Side-chain swaps in a minibinder against a DUF2283 protein

The DUF2283 domain-containing protein from Actinomycetes poses a mixed chemical problem. Its site lies across strands, loops and a short helix, where acidic groups sit close to nonpolar side chains. A binder has to cover the greasy surface while leaving those charges with either water or a polar partner.

Target sequence: MQISYDAPADAAYIRLGGPLTPGQASQQLHSIQTPGGRGEITLDFDDAGHLLGVEVLSASAVLSPEVLAAATALD

Starting minibinder, 90 residues: SLLNMMKEFRSLQNEYISSGGKDEELLEKIKEGREELIEELKKAKGYSKEIYKFLFQLKFAKLRSDDPNIKSNLEILIEEAKKAIEADEQ

Here is the predicted structure of the unmutated complex.
Amino acid sequence: MQISYDAPADAAYIRLGGPLTPGQASQQLHSIQTPGGRGEITLDFDDAGHLLGVEVLSASAVLSPEVLAAATALD
Amino acid sequence: SLLNMMKEFRSLQNEYISSGGKDEELLEKIKEGREELIEELKKAKGYSKEIYKFLFQLKFAKLRSDDPNIKSNLEILIEEAKKAIEADEQ
């Protein structure tokens, strides 16, 4: 499991497996507000409905400092 | 706002992908949405954080797509967002 963080955007991506291939994330649930409206989440799924990754906006408000410290710079 | 318009744009793209990438009417709506986003991007001058969030969403949308029409529209928006960031940092 890998977490990438884009500091200028304050946004993160959480991959549950290897790097996404183009077209693999064919289904998504986007614009999911976190409790208190502090951030926004998008869930990426494959054709079979397996969760592939999670996009997090306002990541500093949604992910703990410990989680962010484990993140790599956005690749 | 830029982020709200991005939500509508993402919904159009998801609908286009669900159609198998062959619905020309949806593709034209996507192109119209692209132009609306470009105009809204111009209004976001002085709000670099909003533009960086927009750019983040575009880059990941492009990485996720194998449809050449979707990728082409996203590349245009990425370049316009980069220009807006450069103008703010002058």
């Amino acid at each position: 499991m890998q977490i990438s963080y884009d500091a200028p955007a304050d946004a993160a991506y959480i991959r549950l497996g290897g790097p996404l291939t183009p077209g693999q994330a064919s289904q998504q649930l986007h614009s999911i507000q976190t409790p208190g409206g502090r951030g926004e989440i998008t869930l990426d799924f494959d054709d079979a409905g397996h969760l592939l990754g999670v996009e997090v906006l306002s990541a500093s408000a949604v992910l703990s400092p410990e989680v962010l410290a484990a993140a790599t710079a956005l690749d | 706002s830029l982020l709200n318009m991005m939500k509508e744009f993402r919904s159009l793209q998801n609908e286009y992908i669900s159609s198998g990438g062959k619905d020309e009417e949806l593709l034209e709506k996507i192109k119209e949405g692209r132009e609306e986003l470009i105009e809204e991007l111009k209004k976001a001058k002085g709000y670099s954080k909003e533009i960086y969030k927009f750019l983040f969403q575009l880059k990941f949308a492009k990485l996720r797509s194998d449809d050449p029409n979707i990728k082409s529209n996203l590349e245009i928006l990425i370049e316009e967002a980069k220009k807006a960031i450069e103008a703010d940092e002058q």

The binder meets the target mainly through helices 1 and 3. Each variant is compared with the parent sequence, meaning the best design so far. All structures are computed, and each effect is judged from the modelled interface rather than measured.

1. Lys7→Met replaces a helix 1 lysine that rests on target Ser31 and forms a salt bridge with target Glu40. The predicted effect is negative. The variant has no reliable pose, so its contacts cannot be read. Losing a positive charge near an acidic surface is a plausible cause.

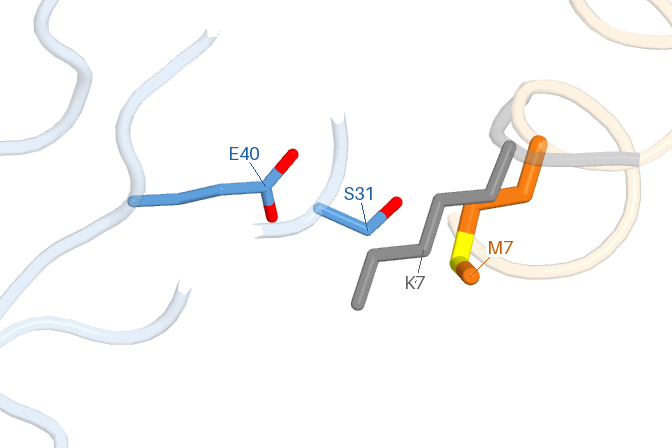
Lys7→Met, with the old side chain in gray, the new one in orange, and target Ser31 and Glu40 in blue. Only one of the repeated predictions is pictured each time, with dashes for its possible hydrogen bonds; a bond that most other predictions lack is treated as absent in the text.

2. Arg10→Lys comes with Leu63→Trp. In helix 1, Arg10 lies against target His30 and pairs with Glu55, while Leu63 in helix 3 grazes target Pro22. Together the swaps are predicted to be neutral. Lys10 pairs with target Glu40 and Trp63 reaches target Leu20, but binder Arg64 loses its salt bridge to target Asp44. Gains and losses may cancel.

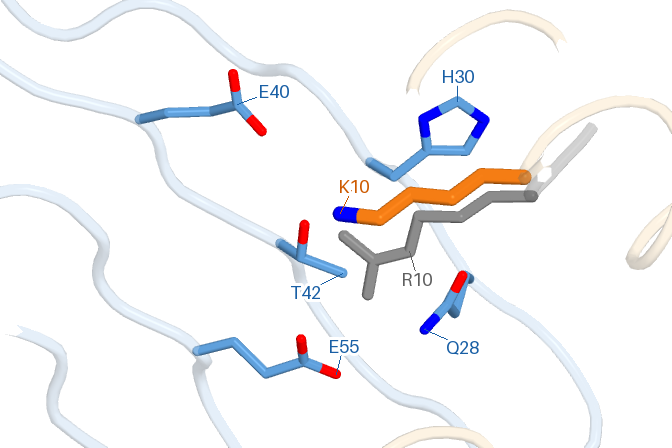
Arg10→Lys with target Gln28, His30, Glu40, Thr42 and Glu55.

3. Lys71→Arg alters a helix 4 residue that has no lasting contact with the target. The prediction is essentially unchanged. Arginine keeps the charge and only brushes target Pro22, probably too lightly to matter.

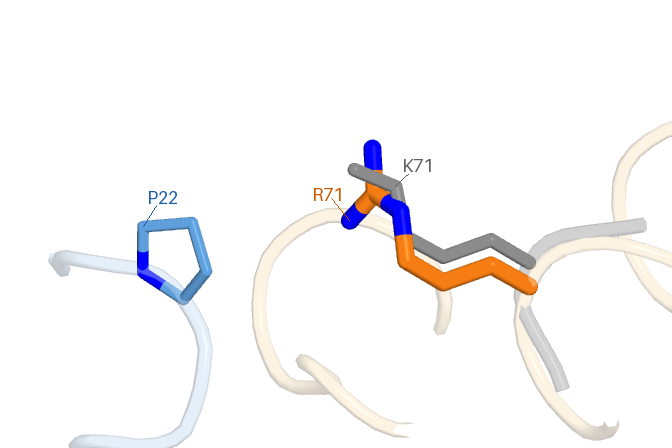
Lys71→Arg with target Pro22.

4. Ser11→Thr adds a methyl group to a helix 1 serine that hydrogen-bonds to target His30. The predicted effect is neutral. Threonine loses the bond and makes only glancing contact, which suggests that the bond contributes little.

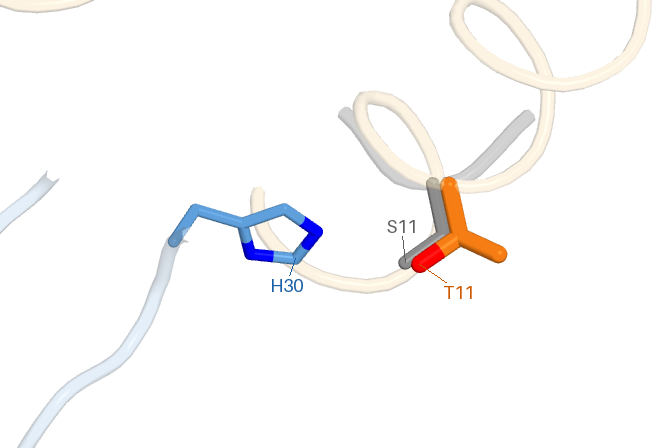
Ser11→Thr beside target His30.

5. Tyr52→Ile removes a helix 3 ring that lies on target Pro8 and Ala9. Here the predicted effect is strongly negative, and the binder cannot be placed with confidence. A flat ring may cover this short target helix in a way that branched isoleucine cannot.

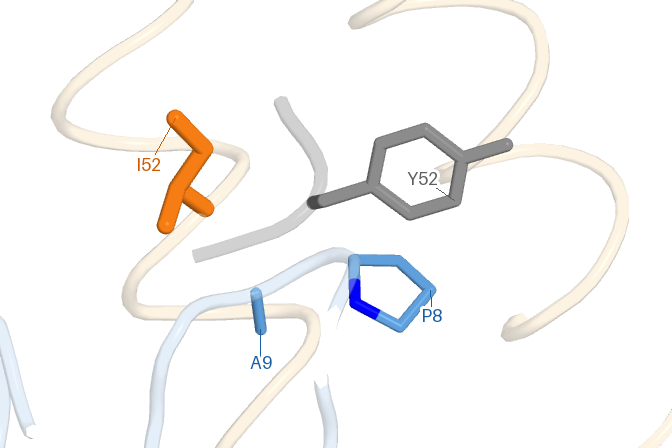
Tyr52→Ile with target Pro8 and Ala9.

6. Ser18→Ala changes a helix 1 position with no consistent target partner. The swap is neutral in the prediction. Alanine generally suits helices, but it also stays clear of the target, which likely explains the result.

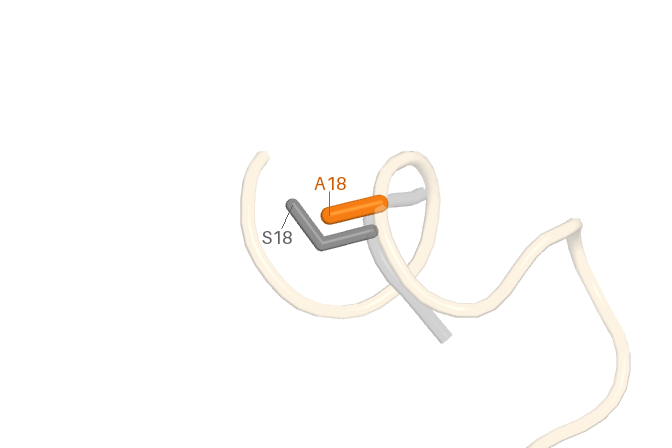
Ser18→Ala, with no target residue near enough to draw.

7. Arg64→Met removes a helix 3 charge that pairs with target Asp44 and Glu55. The arginine also contacts target Leu20 and Ala25, and shares a backbone hydrogen bond with Gly23. The predicted effect is neutral. Methionine keeps that packing and backbone bond and leans on Asp44, while binder Arg10 gains a hydrogen bond to target Gln28. These contacts may offset the missing salt bridges.

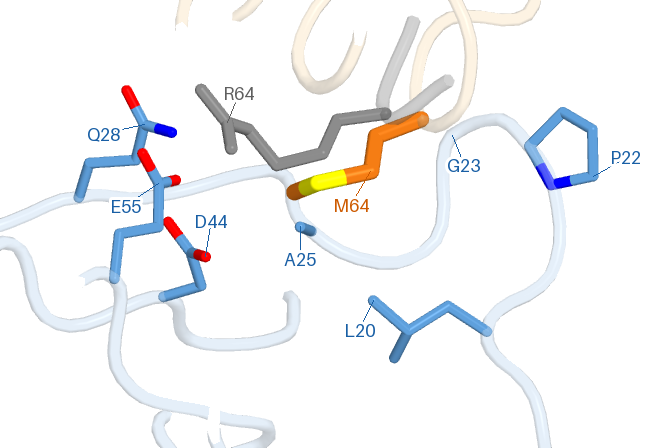
Arg64→Met among target Leu20, Gly23, Ala25, Asp44 and Glu55.

8. Tyr52→His changes the ring on target Pro8 and Ala9, and Ser65→Thr changes a loop residue that skims target Pro22 and Gly23. No appreciable effect is predicted, so the starting design remains the parent sequence. Both new residues keep the old contacts, consistent with a smaller ring being enough at position 52.

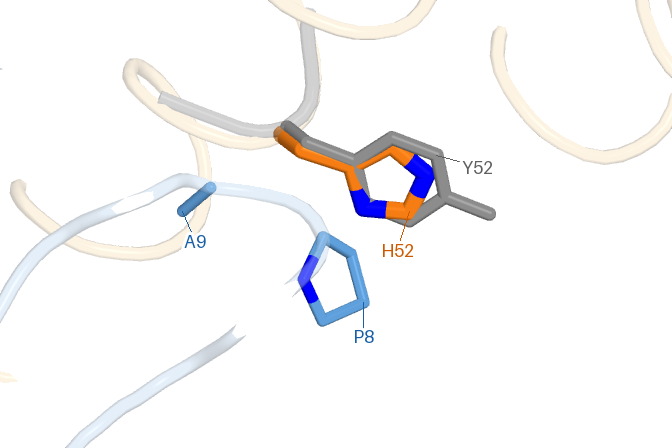
Tyr52→His with target Pro8 and Ala9.

9. Asn14→Met is combined with Tyr52→His. Asn14 in helix 1 only just reaches target Gln28 and His30, and Tyr52 covers target Pro8 and Ala9. The predicted effect is positive, and both swaps enter the parent sequence. Met14 settles against Gln28 and His30, and His52 keeps the tyrosine's partners. Binder Leu63 gains packing on target Leu20 and a backbone bond to Gly23, while binder Lys7 lets go of target Ser31 and Glu40. Given variant 8, fuller packing at position 14 is the likelier cause, though Asn14→Met is not tested alone.

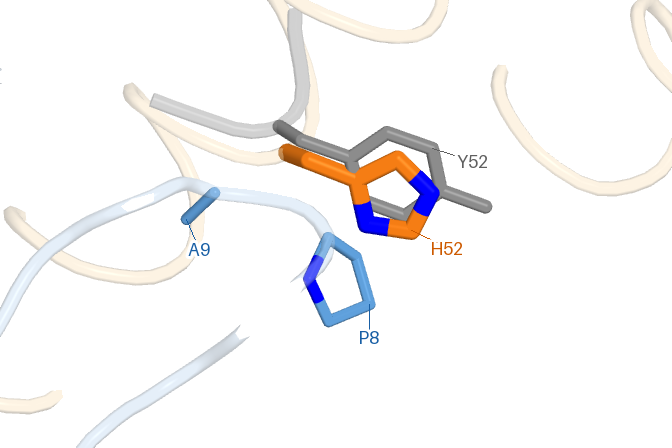
Tyr52→His beside target Pro8 and Ala9.

10. Leu3→Lys accompanies Leu63→Trp. Leu3 in helix 1 has no steady partner, whereas Leu63 now touches target Leu20 and bonds to the backbone of Gly23, Gln24 and Ala25. The pair has a negative predicted effect. Lys3 forms a salt bridge with target Glu40, and Trp63 keeps Leu20 but loses the backbone bonds. Tryptophan is tolerated in variant 2, whose parent lacks those bonds, so their loss may be the cost, although Lys3 could share the blame.

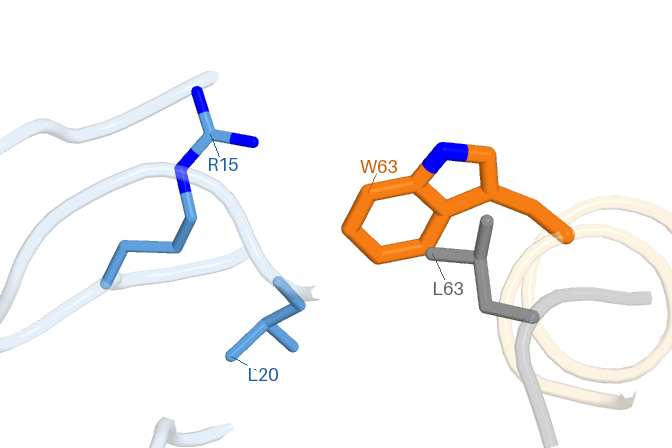
Leu63→Trp with target Arg15 and Leu20, the old binder overlaid on the new pose.

11. Lys62→Leu replaces a helix 3 residue in faint contact with target Pro22 and Gly23. The predicted effect is neutral, and the swap is dropped. Leucine merely grazes Pro22. Binder Leu63 loses its backbone bonds to target Gln24 and Ala25, so those particular bonds seem dispensable.

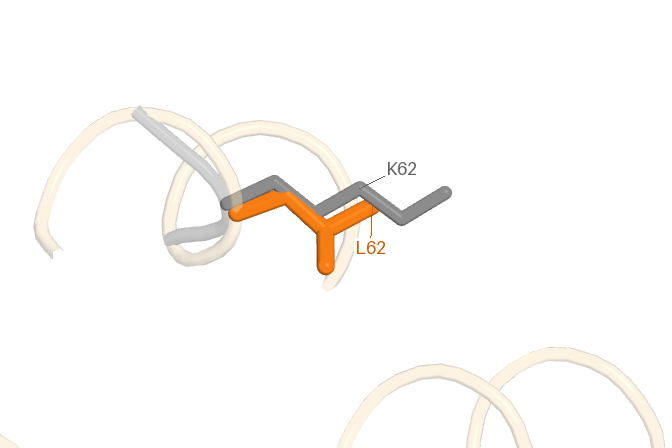
Lys62→Leu, with no target residue close enough to show.

12. Met14→Arg is paired with Phe56→Asn. Met14 rests on target Gln28 and His30, while Phe56 in helix 3 nestles among target Asp6, Ala9, Ala11, Ala12, Glu55, Leu57 and Leu74. The effect is predicted to be negative. Arg14 retains only His30. Asn56 hydrogen-bonds to Asp6 and touches Ala9 but leaves the rest of the patch, and binder Arg10 loses its links to target Thr42 and Glu55. Lost nonpolar packing is a likely reason, though the swaps cannot be separated.

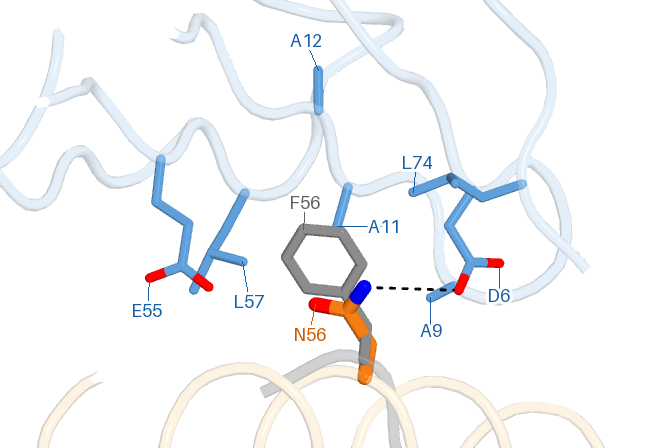
Phe56→Asn among target Asp6, Ala9, Ala11, Ala12, Glu55, Leu57 and Leu74.

13. Lys62→Ala and Arg64→Lys both shorten helix 3 side chains. Lys62 brushes target Pro22 and Gly23, and Arg64 lies on target Gln28 while pairing with Asp44 and Glu55. Their predicted effect is negative. Ala62 makes no lasting contact. Lys64 keeps the Asp44 bridge and meets target Leu20, Gly23 and Ala25, but gives up Gln28 and Glu55. Binder Met14 and Leu63 also lose contacts. Since uncharged Met64 is tolerated in variant 7, this wider rearrangement may matter more than the lost bridge.

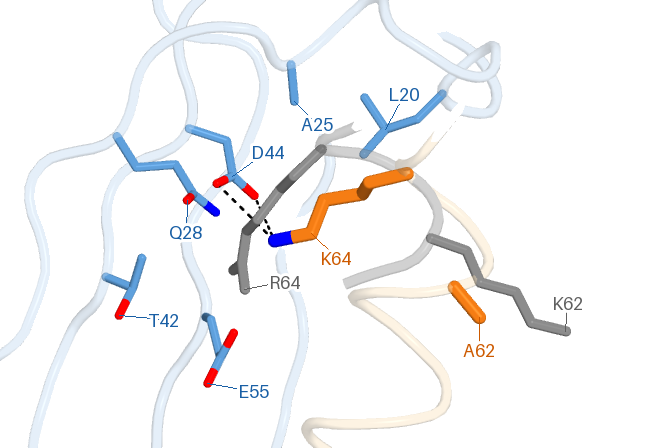
Arg64→Lys and Lys62→Ala with target Leu20, Ala25, Gln28, Thr42, Asp44 and Glu55.

14. Phe56→Trp enlarges the ring on the target's alanine-rich patch, and Phe60→Trp enlarges its helix 3 neighbor on target Tyr13 and Leu74. A negative effect is predicted. The tryptophans keep most contacts, with Trp56 losing Leu74 and Trp60 adding target Glu55, but binder Leu63 loses its hold on target Leu20, Gly23 and Gln24. The combined bulk may shift the helix against that loop.

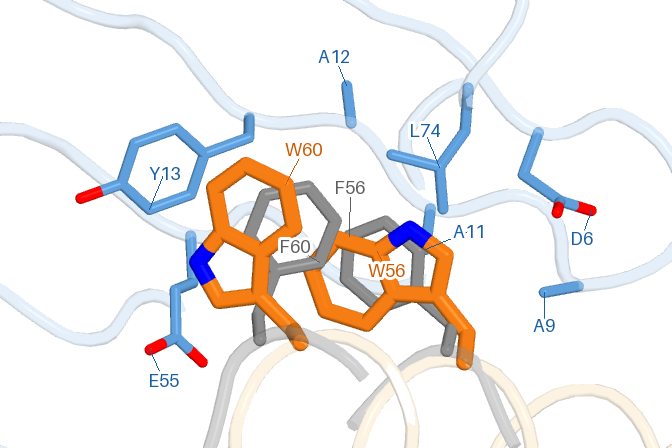
Phe56→Trp and Phe60→Trp with target Asp6, Ala9, Ala11, Ala12, Tyr13, Glu55 and Leu74.

15. Met14→Phe puts a ring where methionine meets target Gln28 and His30. The predicted effect is strongly positive, and this variant becomes the parent sequence. Phe14 keeps both partners and extends to target Thr42, although binder Leu63 loses some loop contacts. A broad, rigid ring probably covers these polar side chains better than flexible methionine does.

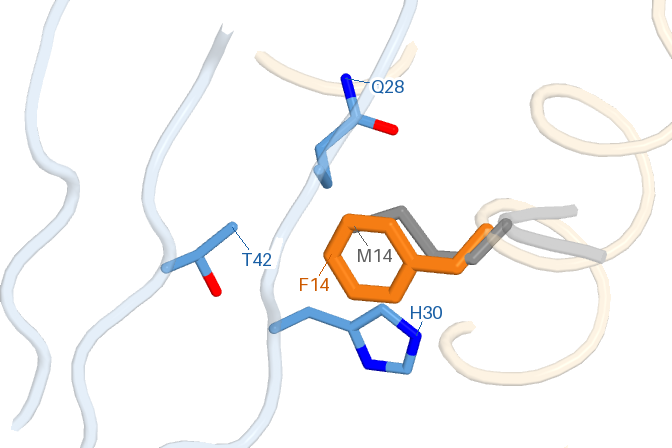
Met14→Phe with target Gln28, His30 and Thr42.

16. Lys71→Arg returns to the helix 4 lysine, which still lacks a steady target contact. This time the predicted effect is positive, and the swap is kept. Arg71 lies against target Pro22, binder Leu63 regains target Leu20, and binder Arg64 contacts target Gln28. The swaps adopted since variant 3 may position the binder so that arginine's flat end can reach the proline.

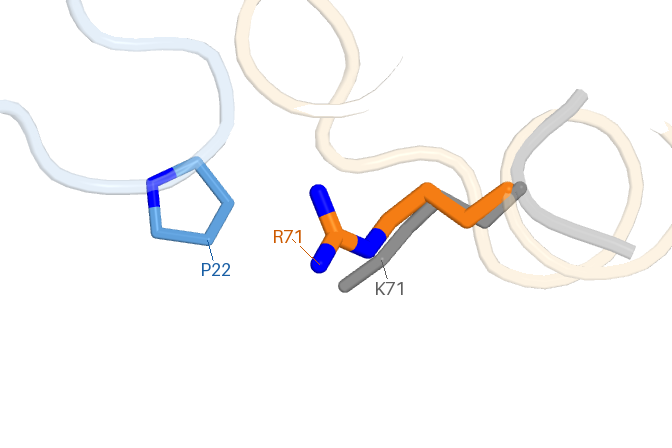
Lys71→Arg beside target Pro22.

Variant 16 is the best design overall, carrying Asn14→Phe, Tyr52→His and Lys71→Arg. Relative to the start, the predicted effect is strongly positive, and the interface is modelled with confidence.

Final sequence: SLLNMMKEFRSLQFEYISSGGKDEELLEKIKEGREELIEELKKAKGYSKEIHKFLFQLKFAKLRSDDPNIRSNLEILIEEAKKAIEADEQ

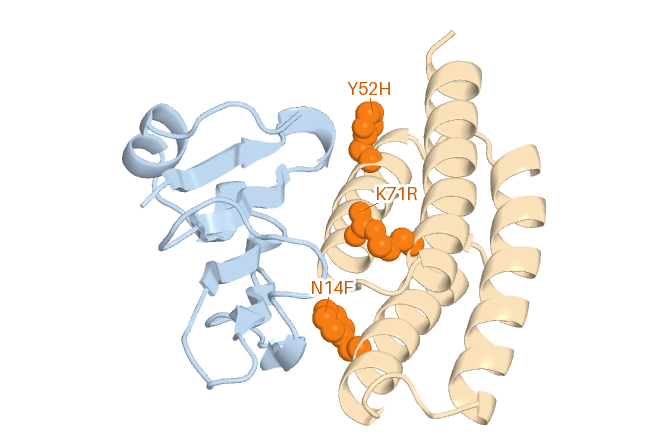
The whole final complex, with the target in pale blue, the binder in pale orange, and side chains that differ from the start as orange spheres.

Against this target, the predictions favor aromatic packing bordered by positive charge. On helix 1, the clearest gain is phenylalanine at position 14, over target Gln28, His30 and Thr42. On helix 3, position 52 accepts tyrosine or histidine against target Pro8 and Ala9, Phe56 covers the alanine-rich patch, and Phe60 meets target Tyr13. Binder Arg10 pairs with target Glu40 and Glu55, and binder Arg64 with target Asp44 and Glu55, though the charge at 64 is dispensable in the starting design. Binder Leu63 and Arg71 hold the target loop from Leu20 to Gly23, with Arg71 helping only in the later background.

The predictions disfavor isoleucine at 52 and, in the starting design, methionine at 7. They also disfavor several swaps as pairs: Lys3 with Trp63, Arg14 with Asn56, Ala62 with Lys64, and tryptophan at both 56 and 60. In these models, a new salt bridge or a bigger ring is no guarantee of improvement, because it can come at the expense of contacts elsewhere.